Substitutions in a minibinder for a Fusarium Impact domain protein

The target is an Impact N-terminal domain-containing protein from Fusarium.

Target sequence: MSAKRAVQSVLSKPSQPPSWTASKRITEFVAHVAPVTSPSQASSYVESLLESDKRIRNATHNITAWRVRAEGIEHQQFNDDGESGAGSRLLQLMQSMELWDSMVVVTRWYGGAPLGSKRFRLITAVASDAFARAGMVGDKKEEKAKGKKKK

Starting binder: DEETREELRRYARQLFYILVVILLNGDDGDDDDAFFNEMFAEQGVSEDQRRKLRELEREMKRVVRENPGADDAALRRLLREEFARWLARN

Folding the sequences together gives this model.
Amino acid sequence: MSAKRAVQSVLSKPSQPPSWTASKRITEFVAHVAPVTSPSQASSYVESLLESDKRIRNATHNITAWRVRAEGIEHQQFNDDGESGAGSRLLQLMQSMELWDSMVVVTRWYGGAPLGSKRFRLITAVASDAFARAGMVGDKKEEKAKGKKKK
Amino acid sequence: DEETREELRRYARQLFYILVVILLNGDDGDDDDAFFNEMFAEQGVSEDQRRKLRELEREMKRVVRENPGADDAALRRLLREEFARWLARN
């Protein structure tokens, strides 16, 4: 335990709760996505997610990735959390979707049959599902005629 | 009808982004219909929509196979061009 933990606890006091959108669960995987505006907010949101849900906190892996444009500078980062190769694939997914100012956490619980190479496809799929459910489609969204669809 | 086309295009875009990652990393194993079914299990994808989505998958795999020397940036451009052509047909 360190003094940084106490300071971090004070700084994690939320002025605005994260706006998480969850994927459907596919086997032993689920994803959560949220908009973020800074690298420090992305880190804070990971901590908030883990604090909010014991099952997520106790998962085998919580793989993270985020991409933000802050003050004219592009920042991106991932954390495999023990699932080697997964975080880079999440960044690649976000790059393909042209997503900025957003983050994803993919949670995995070991408990099923060995997945081998399929794990990366499932990790990518739950992340894509979460982004879609959040309305975070990659291209700059052309404004659709909302009134025509809302009936 | 238009709602059915909009659904198809949402499914196709989701599949496209996943396939780009899969193909760039060589995560594409043997033909795995189970993965496709698992991905779309809840959406009630029609037989016609399924056929069109499998066509997109086949065309994207063809692009990678036909361009073995292309770097990631080039493959991304080629795959996006293929997706645009698929969208124009559907």

Every structure and binding outcome here is a computed prediction, and none comes from an experiment.

Step 1. We begin with V21A, E38V and R76L together, and computed binding falls sharply. In the binder's first helix, Val21 rests against the target's Arg89, Gln92, Leu93 and Thr124, whereas alanine reaches only Leu93. Val38 gives up a backbone hydrogen bond to target Lys24, and Leu76 cannot make arginine's hydrogen bond to target Gln95. Any of these losses could contribute, and we keep the starting design.

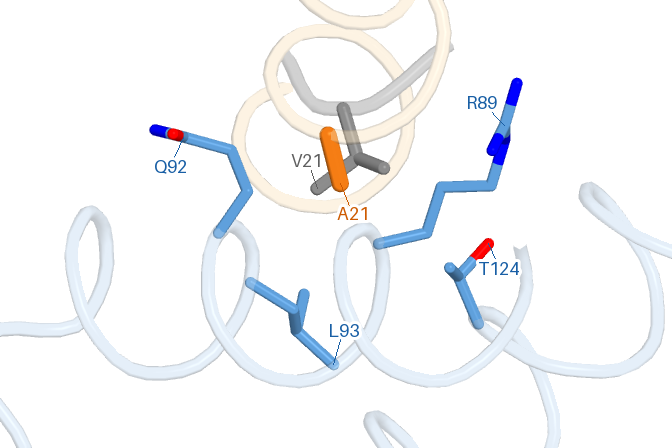
V21A near target Arg89, Gln92, Leu93 and Thr124, with the old side chain gray, the new one orange and target residues blue. Here and below, any dashes link polar atoms that lie close in one sampled model; a bond that most other predictions lack is treated as absent in the text.

Step 2. With I18W, computed binding is about the same. Ile18, also in the first helix, lies on the target's Thr124, Ala125 and Ser128. Tryptophan trades Ser128 for Arg121, packing against it and hydrogen bonding to its backbone. There seems to be room for a large ring but no benefit from it, so Ile18 stays.

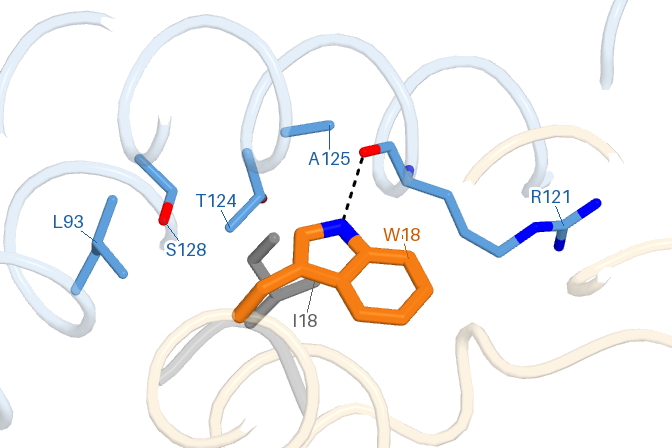
I18W with target Leu93, Arg121, Thr124, Ala125 and Ser128.

Step 3. R50A gives a design that is predicted to bind more tightly. Neither side chain at this third-helix position has a lasting contact with the target, so the effect is presumably indirect. Elsewhere, the binder's Phe35 gains packing on target Lys118 and Leu122, while contacts with target Lys24, Ile26 and Arg133 are lost. This becomes the best design so far.

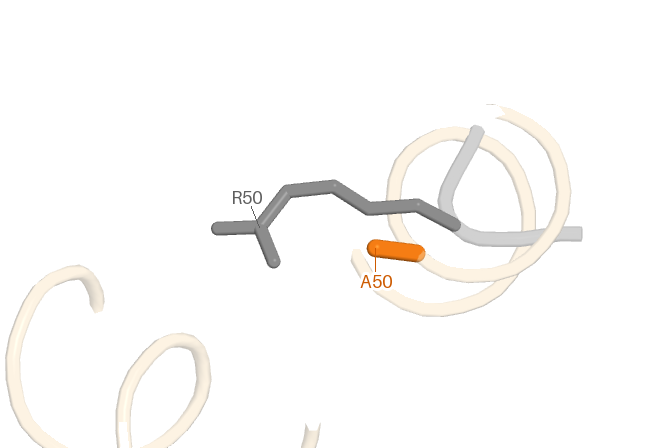
R50A, with no target residue near enough to draw.

Step 4. Next come I22S, G29D and D32T, and computed binding goes up. Ser22 only grazes target Arg121, on which isoleucine was packed. In the second helix, Asp29 loses glycine's faint contact with that arginine, and Thr32 gives up aspartate's salt bridge to it. But the binder settles differently, bringing its Tyr17, Ile18 and Leu24 against target Leu93, Arg121 and Gln92, respectively. That packing may outweigh the losses, though we cannot credit any one substitution. All three carry forward into the new best design so far.

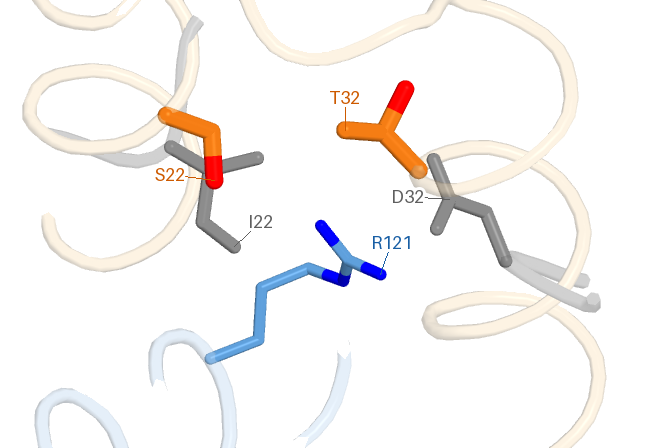
I22S and D32T beside target Arg121.

Step 5. When we combine R13F, D31T and F35P, the binder is predicted to bind much more weakly. Position 13 has no stable target contact either way, and position 31 only brushes the surface. Phe35 lies across the target's Lys118, Arg121 and Leu122, and proline loses Arg121. The binder shifts, undoing the packing gained in step 4. Proline can disrupt a helix, which makes it a suspect, but it is not tested alone. We keep none of these.

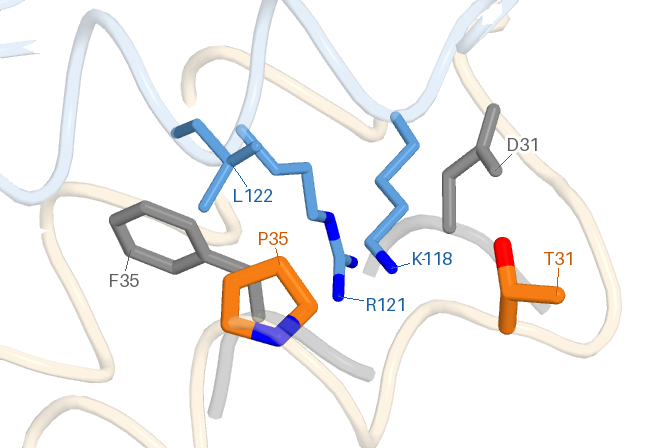
F35P and D31T near target Lys118, Arg121 and Leu122, with the old binder overlaid on the new pose.

Step 6. I18V sends computed binding far down. Valine still touches the same target residues, Arg121, Thr124 and Ala125, but the binder moves, and its Tyr17 and Leu24 lose their packing on target Leu93 and Gln92. Since tryptophan is tolerated on the starting design, this position may need at least isoleucine's bulk to seat the helix. We retain Ile18.

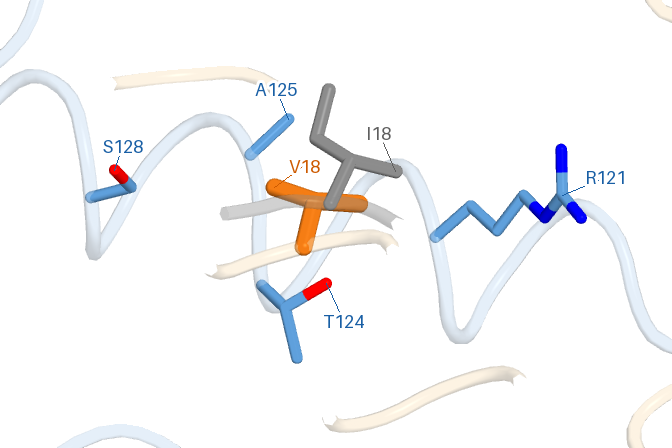
I18V with target Arg121, Thr124, Ala125 and Ser128.

Step 7. With R80Y, computed binding goes down. Arg80, in the binder's fourth helix, hydrogen bonds to the backbone of target Ser96 and lies against Glu98. Tyrosine keeps the hydrogen bond but misses Glu98, and the binder's nearby Arg76 loses its packing on target Gln95 and Ser96. A long, positive side chain probably suits this acidic neighbor better, and Arg80 remains.

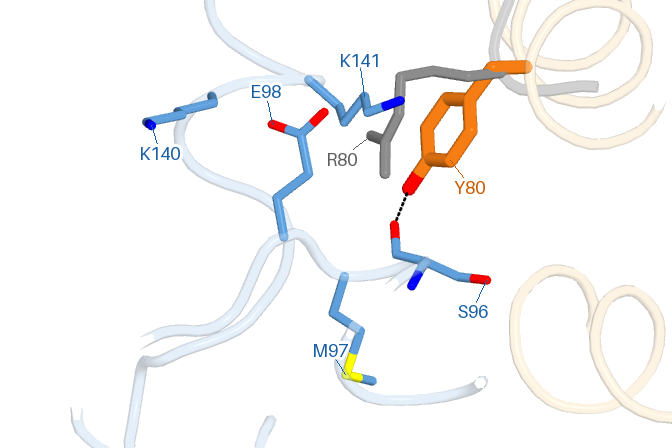
R80Y with target Ser96, Met97, Glu98, Lys140 and Lys141.

Step 8. Together, L24I, R51A and K61R leave computed binding essentially unchanged. Positions 51 and 61, in the third helix, do not engage the target before or after. Ile24 only skims target Gln92, where leucine was packed. The binder's Asp27 switches its salt bridge from target Arg121 to Arg89, while its Asp29 and Thr32 take up Arg121. These exchanges may balance out, and the best design so far stands.

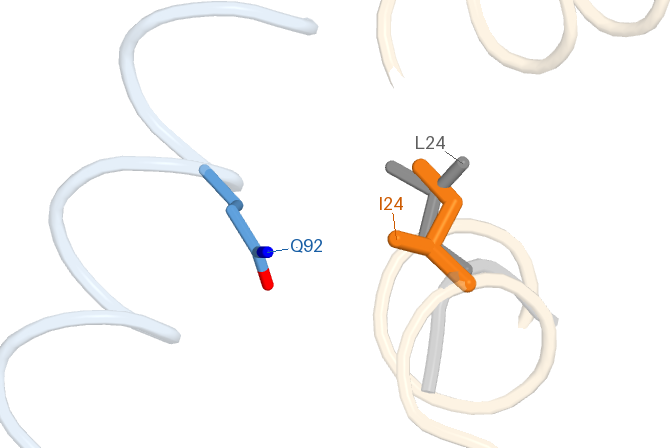
L24I beside target Gln92.

Step 9. After F35W, R76K and R80T, computed binding drops steeply. Trp35 keeps target Arg121 but loses Lys118 and Leu122. Lys76 and Thr80 have no lasting target contacts, so the arginines' hydrogen bonds and packing around Gln95, Ser96 and Glu98 are gone, and the binder shifts. With two patches altered at once, we cannot divide the blame. All three are set aside.

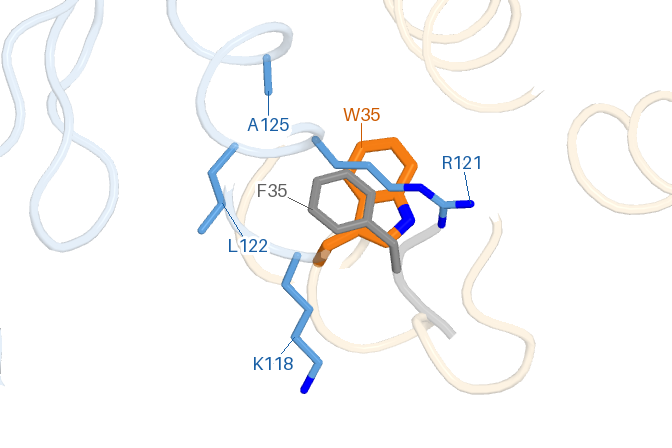
F35W with target Lys118, Arg121, Leu122 and Ala125.

Step 10. Y17F makes no real difference to computed binding. Phenylalanine sits on the target's Leu93, Ser96 and Met97 just as tyrosine does, suggesting that the hydroxyl adds little on this largely hydrophobic patch. Without a gain, we stay with Tyr17.

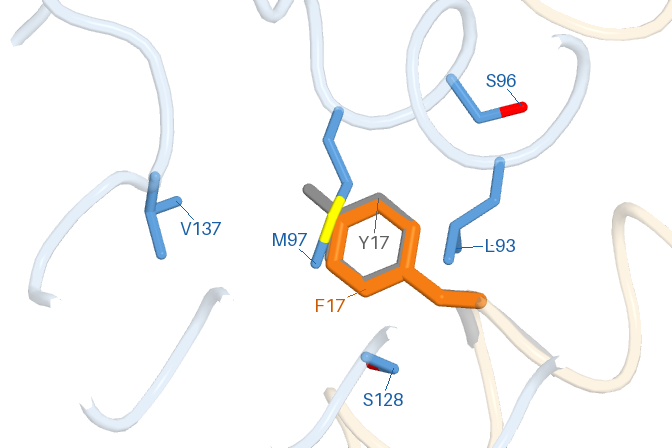
Y17F with target Leu93, Ser96, Met97, Ser128 and Val137.

Step 11. The Y17S variant is predicted to bind far more weakly. Residue 17 now makes a backbone hydrogen bond with target Ser96 and still touches Met97, but no longer reaches Leu93, and the binder changes position. Taken with step 10, this suggests that the ring supplies packing that a small polar residue cannot replace. Tyr17 stays.

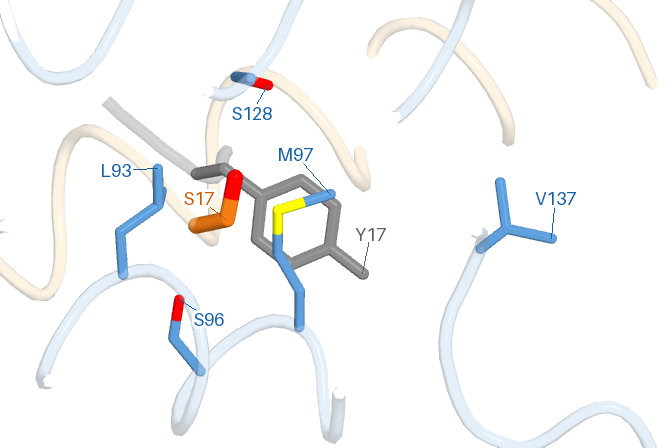
Y17S with target Leu93, Ser96, Met97, Ser128 and Val137.

Step 12. With R51A alone, computed binding holds steady. Neither arginine nor alanine has a stable contact with the target. The same substitution helps next door at position 50, and the contacts do not explain the difference. We keep Arg51.

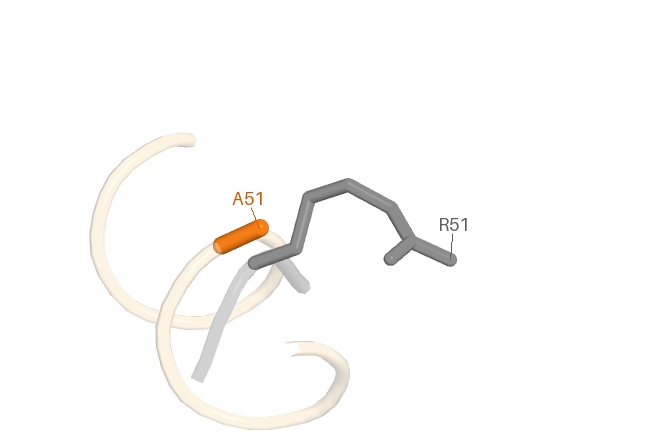
R51A, with no target residue close enough to show.

Step 13. R80A lowers computed binding by a large margin. Alanine loses both the hydrogen bond to the backbone of target Ser96 and the contact with Glu98, and the binder moves. Tyrosine keeps the hydrogen bond and costs less, so both interactions plausibly count. Arg80 is retained.

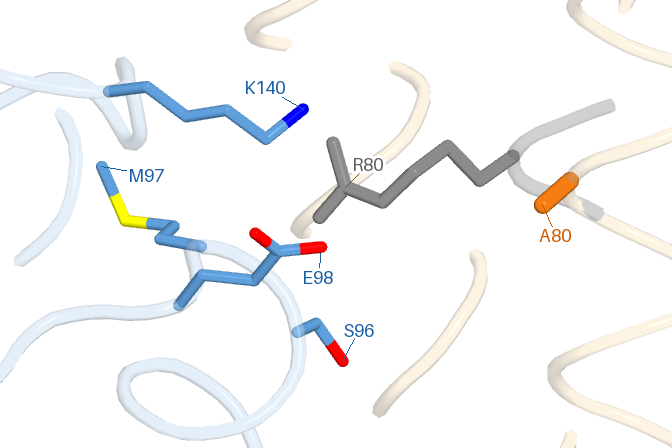
R80A with target Ser96, Met97, Glu98 and Lys140.

Step 14. With E38K, the design is predicted to bind more weakly. In the best design so far, Glu38 on the second helix forms a salt bridge with target Lys118. Lysine puts a positive charge beside that same residue, probably turning attraction into repulsion. We keep the glutamate.

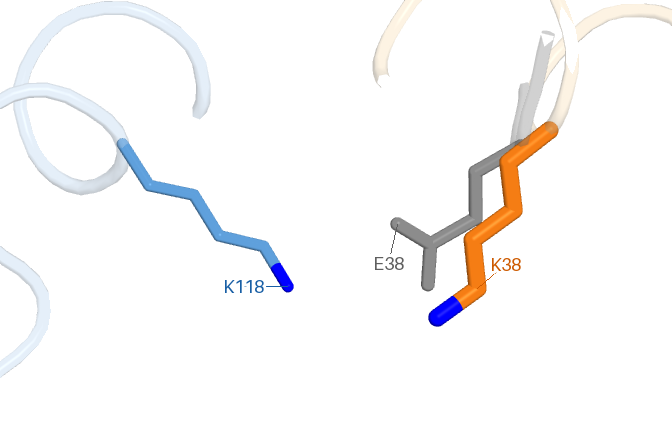
E38K beside target Lys118.

Step 15. T32D restores the starting residue, and computed binding goes down sharply. Threonine hardly touches target Arg121, while aspartate forms a salt bridge with it. Yet the binder shifts: its Asp27 loses Arg121, and its Leu24 and Phe35 come off target Gln92 and Lys118. The new salt bridge may draw the binder into a poorer overall fit. Thr32 matters in this setting and stays, although it need not account for the whole gain in step 4.

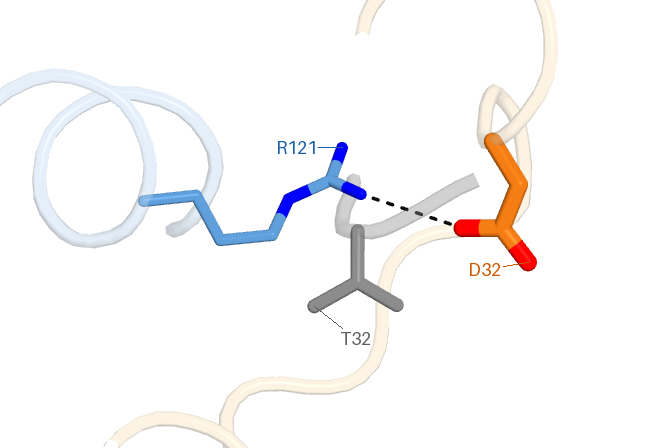
T32D beside target Arg121, with the old binder overlaid on the new pose.

The best design overall comes from step 4 and carries I22S, G29D, D32T and R50A. It is predicted to bind much more tightly than the starting design, with a confidently modelled interface.

Final binder: DEETREELRRYARQLFYILVVSLLNGDDDDDTDAFFNEMFAEQGVSEDQARKLRELEREMKRVVRENPGADDAALRRLLREEFARWLARN

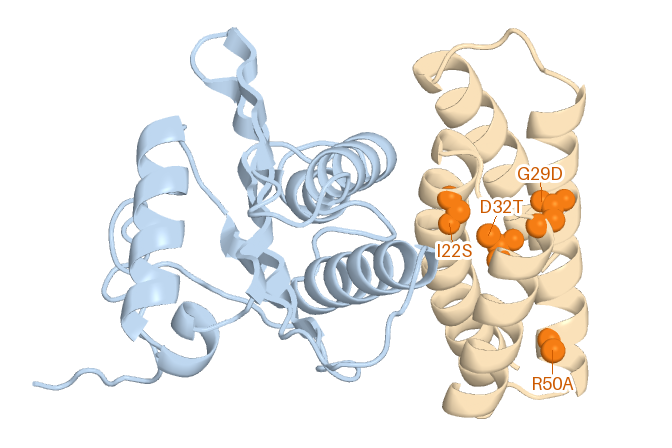
The final complex, with the target pale blue, the binder pale orange and side chains that differ from the start as orange spheres.

So what does this target want? The predictions favor a first helix with substantial hydrophobic side chains: an aromatic ring at 17 on target Leu93, Ser96 and Met97, and isoleucine or something larger at 18 on target Arg121, Thr124 and Ala125. The binder's Val21 and Phe35 add packing, though each is changed only alongside other positions. Its Leu24 and Asn25 meet target Gln92.

Around this packing, the predictions favor arginine at 80 for the target's Ser96 backbone and Glu98, an acid at 38 facing target Lys118, threonine over aspartate at 32, and alanine over arginine at 50. The binder's Arg76 also hydrogen bonds to target Gln95, and its Asp27 pairs with target Arg121, although neither is tested alone. They argue against shrinking 17, 18 or 80, placing a positive charge at 38, or adding a salt bridge at the expense of the surrounding fit.